# Designing a minibinder for a Paenibacillus VOC domain

The target is a VOC domain-containing protein from Paenibacillus, and the sequence used here may be just one domain of it. The site is a set of strands and adjoining loops with a mix of hydrophobic and charged side chains.

Target sequence: MMNEKEATLIKPELGGYFLYVRDLKKAIQMYCSLFEFPVKEEEVLFGHLYFMPNGIIIDSNDMEGRPIPEWLPVSLKLSTTDINTAFNYVQELGFNIVYGIDRSPIVSWFLFKDPDGNTLMMCEDHK

Starting binder, 64 residues: GEYEGAPDSPYAAMLFKTLRKYIKYAKREGIDMKDDAKRVIKMLRRRFPKDNPEAKEIIKELKQ

Predicted structure:
Amino acid sequence: MMNEKEATLIKPELGGYFLYVRDLKKAIQMYCSLFEFPVKEEEVLFGHLYFMPNGIIIDSNDMEGRPIPEWLPVSLKLSTTDINTAFNYVQELGFNIVYGIDRSPIVSWFLFKDPDGNTLMMCEDHK
Amino acid sequence: GEYEGAPDSPYAAMLFKTLRKYIKYAKREGIDMKDDAKRVIKMLRRRFPKDNPEAKEIIKELKQ
């Protein structure tokens, strides 16, 4: 751990994560529901940006007309306290399962994607 | 619950930086920001305490 008198040029904490989407309103609804944030559509900025409190930035800029990829690598790992409930919940919200629940004594996880092809991992760490 | 009160949060810092960039660009290009300014002011007042110094400066600039 670096002490304060040796502050780094690049901070080790992530400043945010851009999540690119085609339908901004639909994505805000899905991701705010996923994280249980209230939906505040009046807080869309400049017609294309939505800042969530957890550091995800939903952005529709330059996405119109781009083909949806068939496959993308996992770009974002999320945490849950209950993998089975999360598995059902993401499907209720309109996400599609890419890979069903893999269970082990130390971790359970599954992969899912949004309508734009963004692929996410949901993970439960077992204690 | 709403959490955006910490002035040193990296997520808040990115929001403030993005807003300052857009304001600077709009002023340079003569772009009308009236509707965006209303949205930004309302959001900042909801997410940050009244005395947050960066939010206050941005709100003041948007009201000019």

Everything here is computed rather than measured: the structures are models, and each outcome is a prediction of binding based on the modelled interface. Each trial makes its swaps in the current lead, meaning the best design so far, and is compared with it. The starting binder cannot be placed on the target with confidence, so its contacts are unknown.

## The opening loop and helices 1 and 2

Q: Trial 1 makes the swap Y22F in the binder's helix 1, where the tyrosine has no known target partner. Is Y22F predicted to weaken binding?

A: Yes, it is. The swap keeps the ring and removes its hydroxyl, and the binder's position stays uncertain. A polar group may be useful here, but no contact confirms that. The starting design remains the lead.

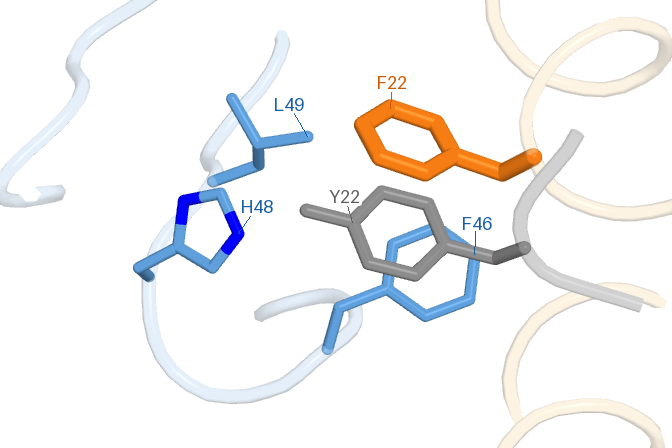
Y22F is shown with the old side chain in gray, the new one in orange, and target F46, H48 and L49 in blue. Here and below, any dashes link polar atoms that lie close in one sampled model; the discussion ignores those that don't recur across predictions.

Q: Trial 2 is E2H/R47K, in the opening loop and helix 2. Neither original residue has established contacts. Up, down or flat: where does predicted binding go?

A: Down. The binder loses an acid and trades one positive side chain for another. No reliable pose emerges to show which change matters, and both are dropped.

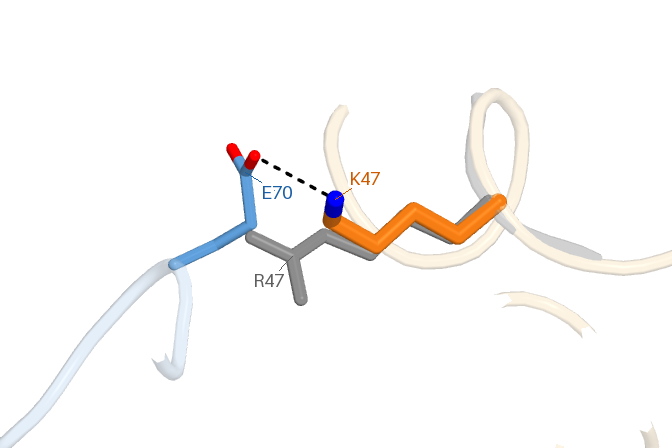
R47K is drawn with target E70, with the old binder overlaid on the new pose.

Q: Trial 3, E4K/R47F, changes the same two regions, again at residues with unknown partners. Is this variant expected to lose affinity?

A: Yes, predicted affinity is lost. A loop charge is reversed and a helix charge gives way to an aromatic ring, but the model remains too uncertain to blame either.

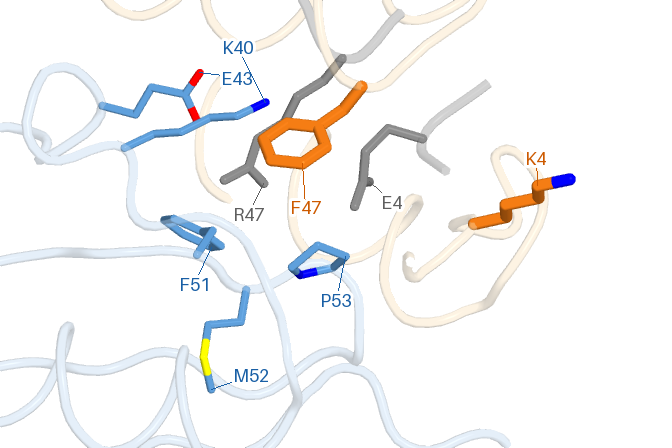
E4K and R47F appear with target K40, E43, F51, M52 and P53.

Q: Trial 4 is M33N/R47Q. M33 lies in the loop between helices 1 and 2, and neither it nor R47 can be assigned contacts. True or false: the pair costs the binder some predicted binding.

A: True. Both positions become neutral amides, and the binder still finds no settled place. R47 has been replaced in several losing variants, but always alongside another swap, so its own part is unresolved.

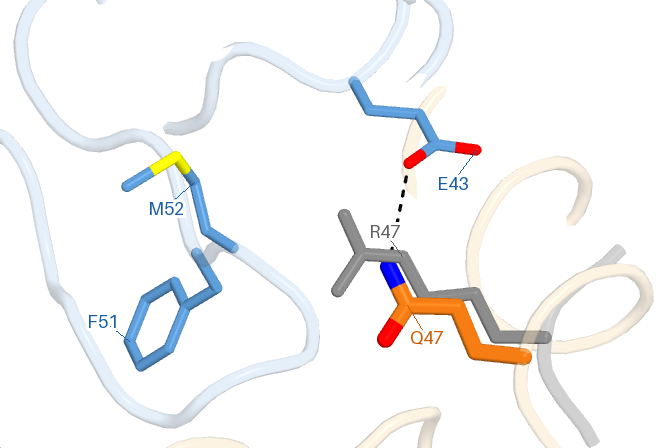
R47Q is shown with target E43, F51 and M52.

Q: Trial 5 is Y11R/R39H, in helices 1 and 2. What the original residues touch is unknown. Does this leave modelled binding intact?

A: No, it impairs it. A tyrosine ring becomes a flexible positive chain, while an arginine becomes a shorter, mostly neutral histidine. There is no trustworthy interface to explain the decline.

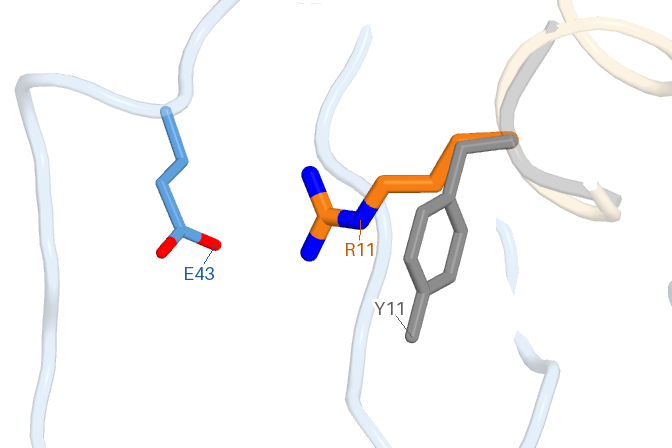
Y11R is drawn with target E43, with the old binder superimposed on the new pose.

Q: Trial 6 changes the same unplaced tyrosine alone, with Y11D. Does it cost us anything in predicted binding?

A: Yes, some is lost. Aspartate is short and charged, with little surface for packing. The pose is still unresolved, but this single swap suggests that the tyrosine contributes something.

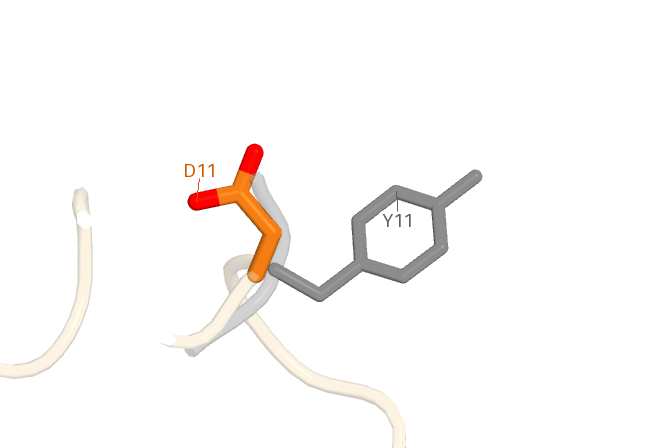
Y11D is shown with the old binder overlaid on the new pose and no target residue near enough to draw.

## Helix 1 and the loops on either side

Q: Trial 7 is P10I, near the beginning of helix 1, where the proline has no defined contacts. Does the swap weaken binding in the model?

A: Yes, it does, and the binder remains unplaced. Proline restricts the backbone and often suits a helix's first turn, so isoleucine may give up some useful rigidity.

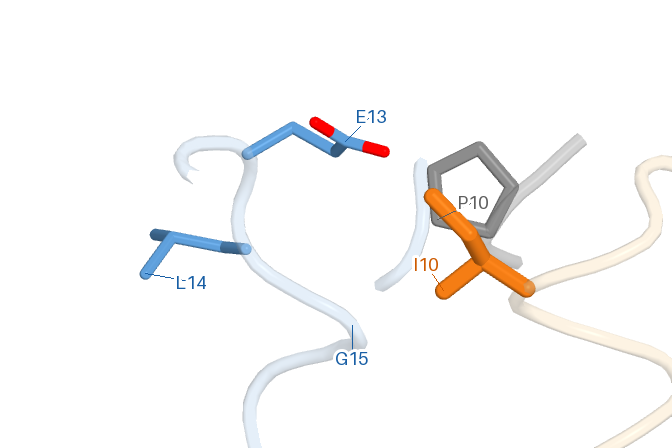
P10I appears with target E13, L14 and G15.

Q: Trial 8 is M33D, in the loop between the helices, at a methionine with no known partner. Is predicted binding up, down or flat?

A: Down. A flexible hydrophobic side chain becomes a short acid, and there are no dependable contacts to account for the result.

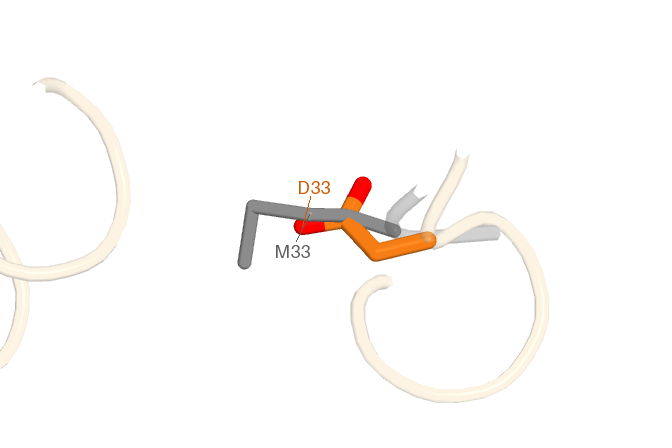
M33D is shown with the old binder laid over the new pose and no target residue within drawing range.

Q: Trial 9, Y22W, returns to the helix 1 tyrosine of trial 1, whose contacts remain unknown. Does this variant lose predicted affinity?

A: Yes, it does. The larger ring brings no credible pose. Since phenylalanine also fares worse, neither a more hydrophobic ring nor a bigger one seems to help here.

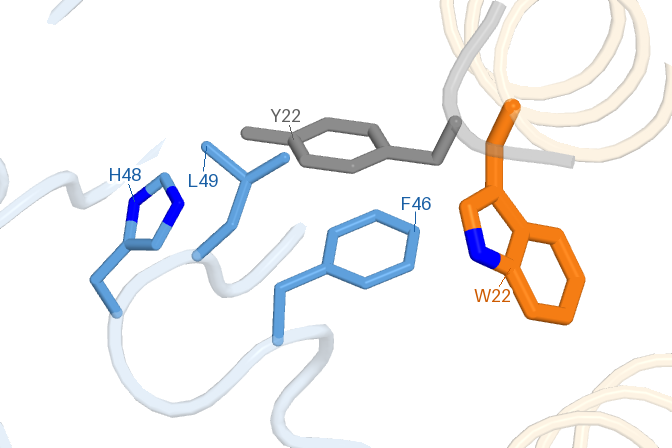
Y22W is drawn with target F46, H48 and L49.

Q: Trial 10 is Y11T, in helix 1, again with no established contacts for the tyrosine. True or false: the swap is expected to cost some binding.

A: True. Threonine keeps a hydroxyl but lacks the ring and its reach. The placement stays doubtful, although every replacement of Y11 so far fits the idea that the ring matters.

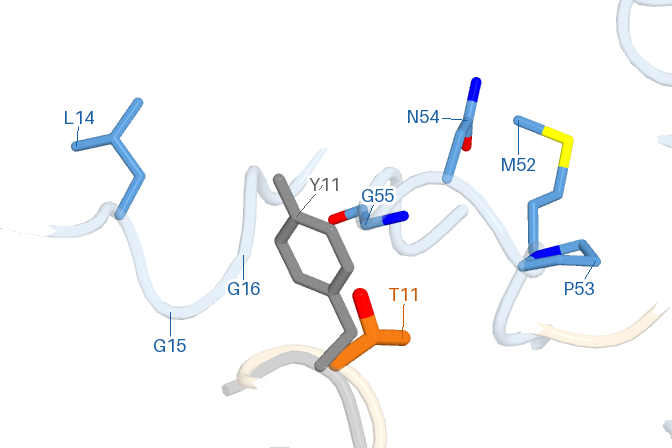
Y11T appears with target residues including G15, M52, P53 and N54.

Q: Trial 11 is M33I, at the loop methionine whose partners are undetermined. Does it leave computed binding intact?

A: No, it impairs it, and no firm pose explains why. Isoleucine is hydrophobic too, so that property alone does not appear to be enough to replace methionine.

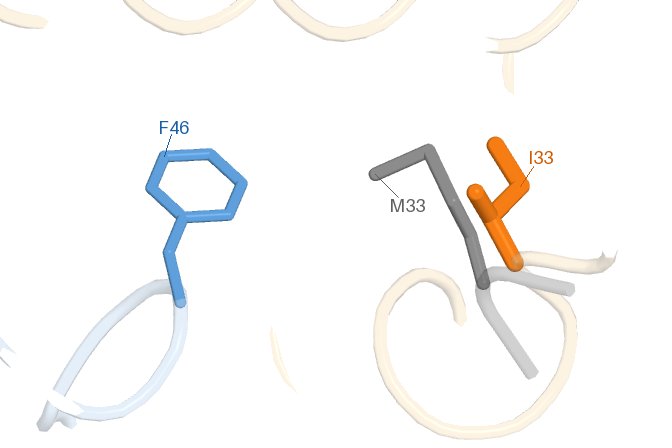
M33I is shown with target F46.

Q: Trial 12 is Y3W/R39W, in the opening loop and helix 2, where neither residue has assignable contacts. Does the pair cost anything in predicted binding?

A: Yes, it does. The tryptophans add aromatic surface without settling the binder, and their effects cannot be separated. No swap has been kept, so the starting design is still the lead.

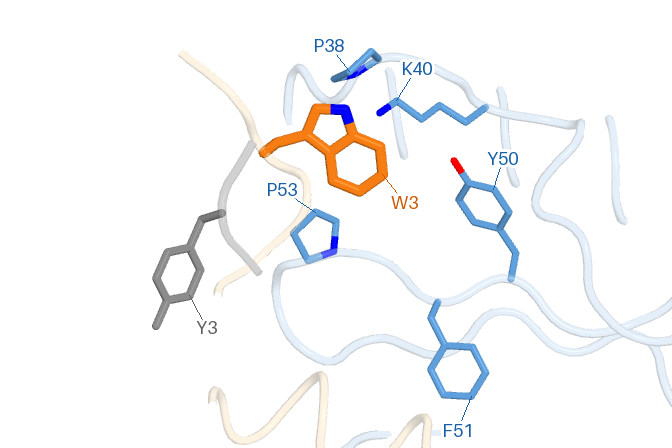
Y3W is drawn with target P38, K40, Y50, F51 and P53.

## The side chains along helix 1

Q: Trial 13 is Y22E, in helix 1, where the tyrosine still has no known contacts. Is the swap predicted to weaken binding?

A: No, predicted binding strengthens, and the binder now takes a confident pose. E22 packs against target F46 and L49 and hydrogen-bonds to target H48. Glutamate probably suits this spot because its carbon stem can lie against hydrophobic groups while its carboxylate accepts a hydrogen bond from histidine. None of the aromatic residues tried here offers such a tip. Y22E is carried forward in the new lead.

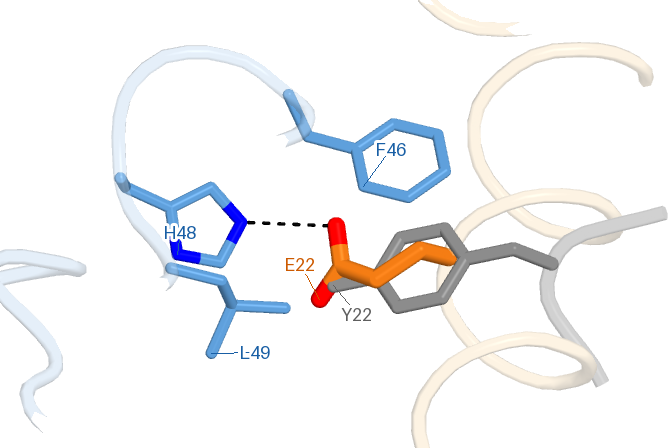
Y22E is shown with target F46, H48 and L49.

Q: Trial 14 is A13R/L15I, both in helix 1. Binder A13 makes no persistent contact with the target, while L15 rests against target F51. Up, down or flat: how does predicted binding respond?

A: Up, by a large margin. Binder R13 forms a salt bridge with target E13, although it also comes close to the like charge of target K11. I15 keeps the contact with F51.

The changes spread to other residues. Binder Y11 gains a backbone-to-backbone hydrogen bond with target G15, packing against F51, and a hydrogen bond to the backbone of M52. It loses its packing against target N54, and binder R47 loses a salt bridge with target E43.

The new charge pair and a reseated Y11 plausibly outweigh those losses. Neither swap is tested alone, so they share the credit, and both join Y22E in the current lead.

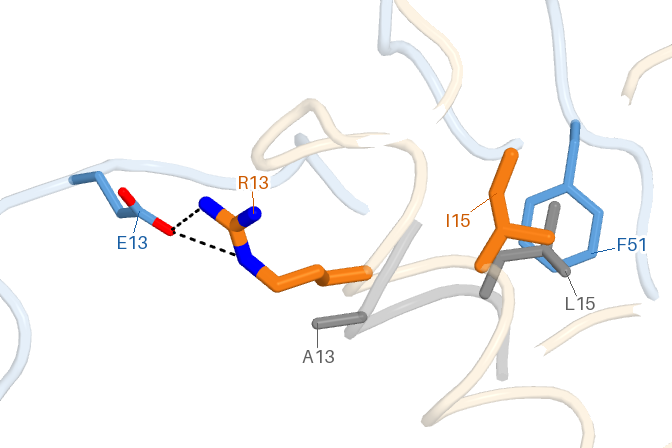
A13R and L15I appear with target E13 and F51.

## Helix 1 and the rest of the binder

Q: Trial 15 is E22I/R47L. In helix 1, E22 touches target F46 and L49 and hydrogen-bonds to H48. In helix 2, R47 hydrogen-bonds to the backbone of target F51. Is the variant expected to lose affinity?

A: Yes, predicted affinity falls sharply, and the model can no longer place the binder reliably. Isoleucine and leucine can pack, but their side chains cannot form hydrogen bonds. Losing those polar anchors is a likely cause, though the trial cannot say which matters more. The lead is unchanged.

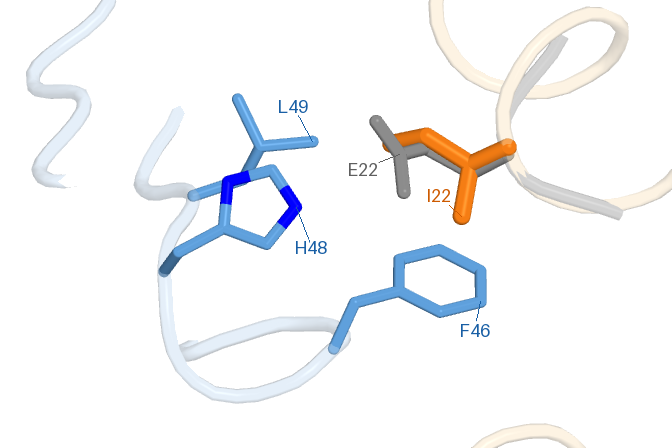
E22I is drawn with target F46, H48 and L49, with the variant overlaid on the earlier design's pose.

Q: Trial 16 is I15T/V40E. I15 in helix 1 lies against target F51, and V40 in helix 2 against target L45 and F46. True or false: the pair costs the binder some predicted binding.

A: True, and the loss is large, with no dependable pose remaining. Threonine puts a hydroxyl at one hydrophobic contact, and glutamate puts a charge at the other. Burying such groups without partners is costly, which may explain the result, but either swap or both could be responsible. Neither is kept.

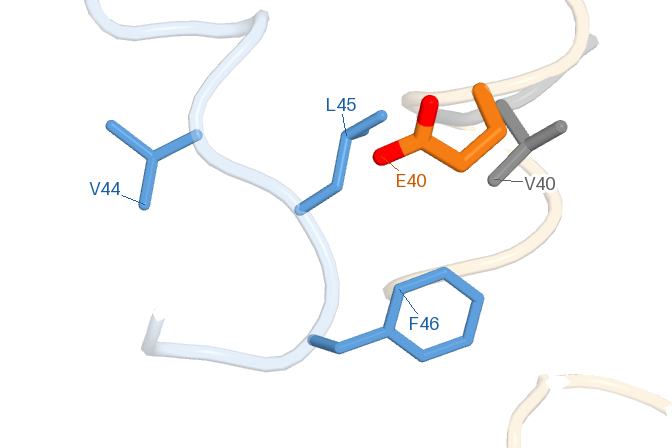
V40E is shown with target V44, L45 and F46, with the variant superimposed on the earlier design's pose.

Q: Trial 17 is M14E, in helix 1, where the methionine packs against target G15. Does it leave modelled binding intact?

A: Yes, essentially untouched. E14 also packs against G15, although binder Y11 stops doing so. The contact at position 14 apparently does not need methionine, perhaps because glutamate's carbon stem can serve instead. With no clear gain, the lead keeps M14.

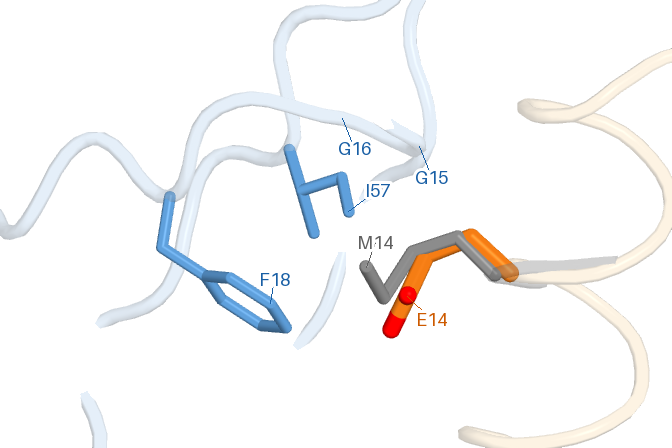
M14E appears with target G15, G16, F18 and I57.

Q: Trial 18 is A6P/E54D, in the opening loop and helix 3. Neither original residue has a lasting contact with the target. Does the pair cost anything in predicted binding?

A: No, predicted binding holds at about the same level. P6 and D54 also make no lasting contact, which probably explains why stiffening the loop and shortening the acid matter so little. The swaps are not carried forward.

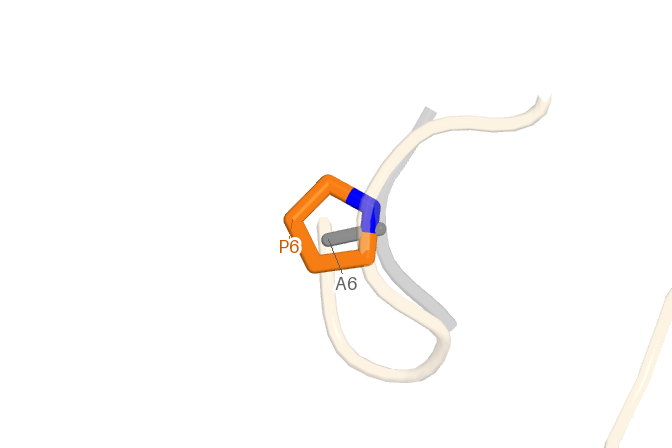
A6P is shown with no target residue close enough to draw.

## What this target wants from a binder

The best design overall is the lead from trial 14, carrying A13R/L15I/Y22E. It has a confidently modelled interface and is predicted to bind far better than the start.

Final sequence: GEYEGAPDSPYARMIFKTLRKEIKYAKREGIDMKDDAKRVIKMLRRRFPKDNPEAKEIIKELKQ

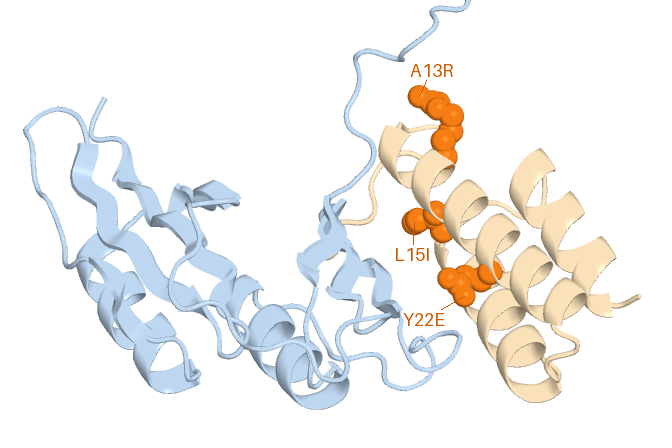
The whole final complex shows the target in pale blue, the binder in pale orange, and the side chains that differ from the start as orange spheres.

The predictions favor a hydrophobic center around target F51. Binder Y11, I15, T18 and M43 all pack against it, while V40 covers target L45 and F46. Y11 also touches target G15, M52, G55 and I57 and hydrogen-bonds to the backbone of G15, M52 and I56. The modelled interface thus favors tyrosine at 11 and nonpolar side chains at 15 and 40.

Around that center, the predictions favor polar groups with specific partners. Glutamate at binder position 22, reaching target H48, is the only swap shown to help on its own. Arginine at 13 pairs with target E13, though its benefit is seen only together with L15I. In helix 2, R46 forms a salt bridge with target E43 despite nearby K40. Binder D36 hydrogen-bonds to the target backbone at F46, R39 at E41, E42 and V44, and R47 at F51. Binder Y3 and E4 add packing against target P53, and P10 against target E13. Several of these roles are read from the model alone, without a swap that isolates them.

The predictions argue against aromatic rings at binder position 22, against removing the hydrogen-bonding groups at 22 and 47 together, and against making 15 and 40 polar together. Replacing P10, Y11 or M33 is also disfavored, though that evidence comes from designs with uncertain poses. Positions 6, 14 and 54 tolerate the swaps tried but offer no predicted gain.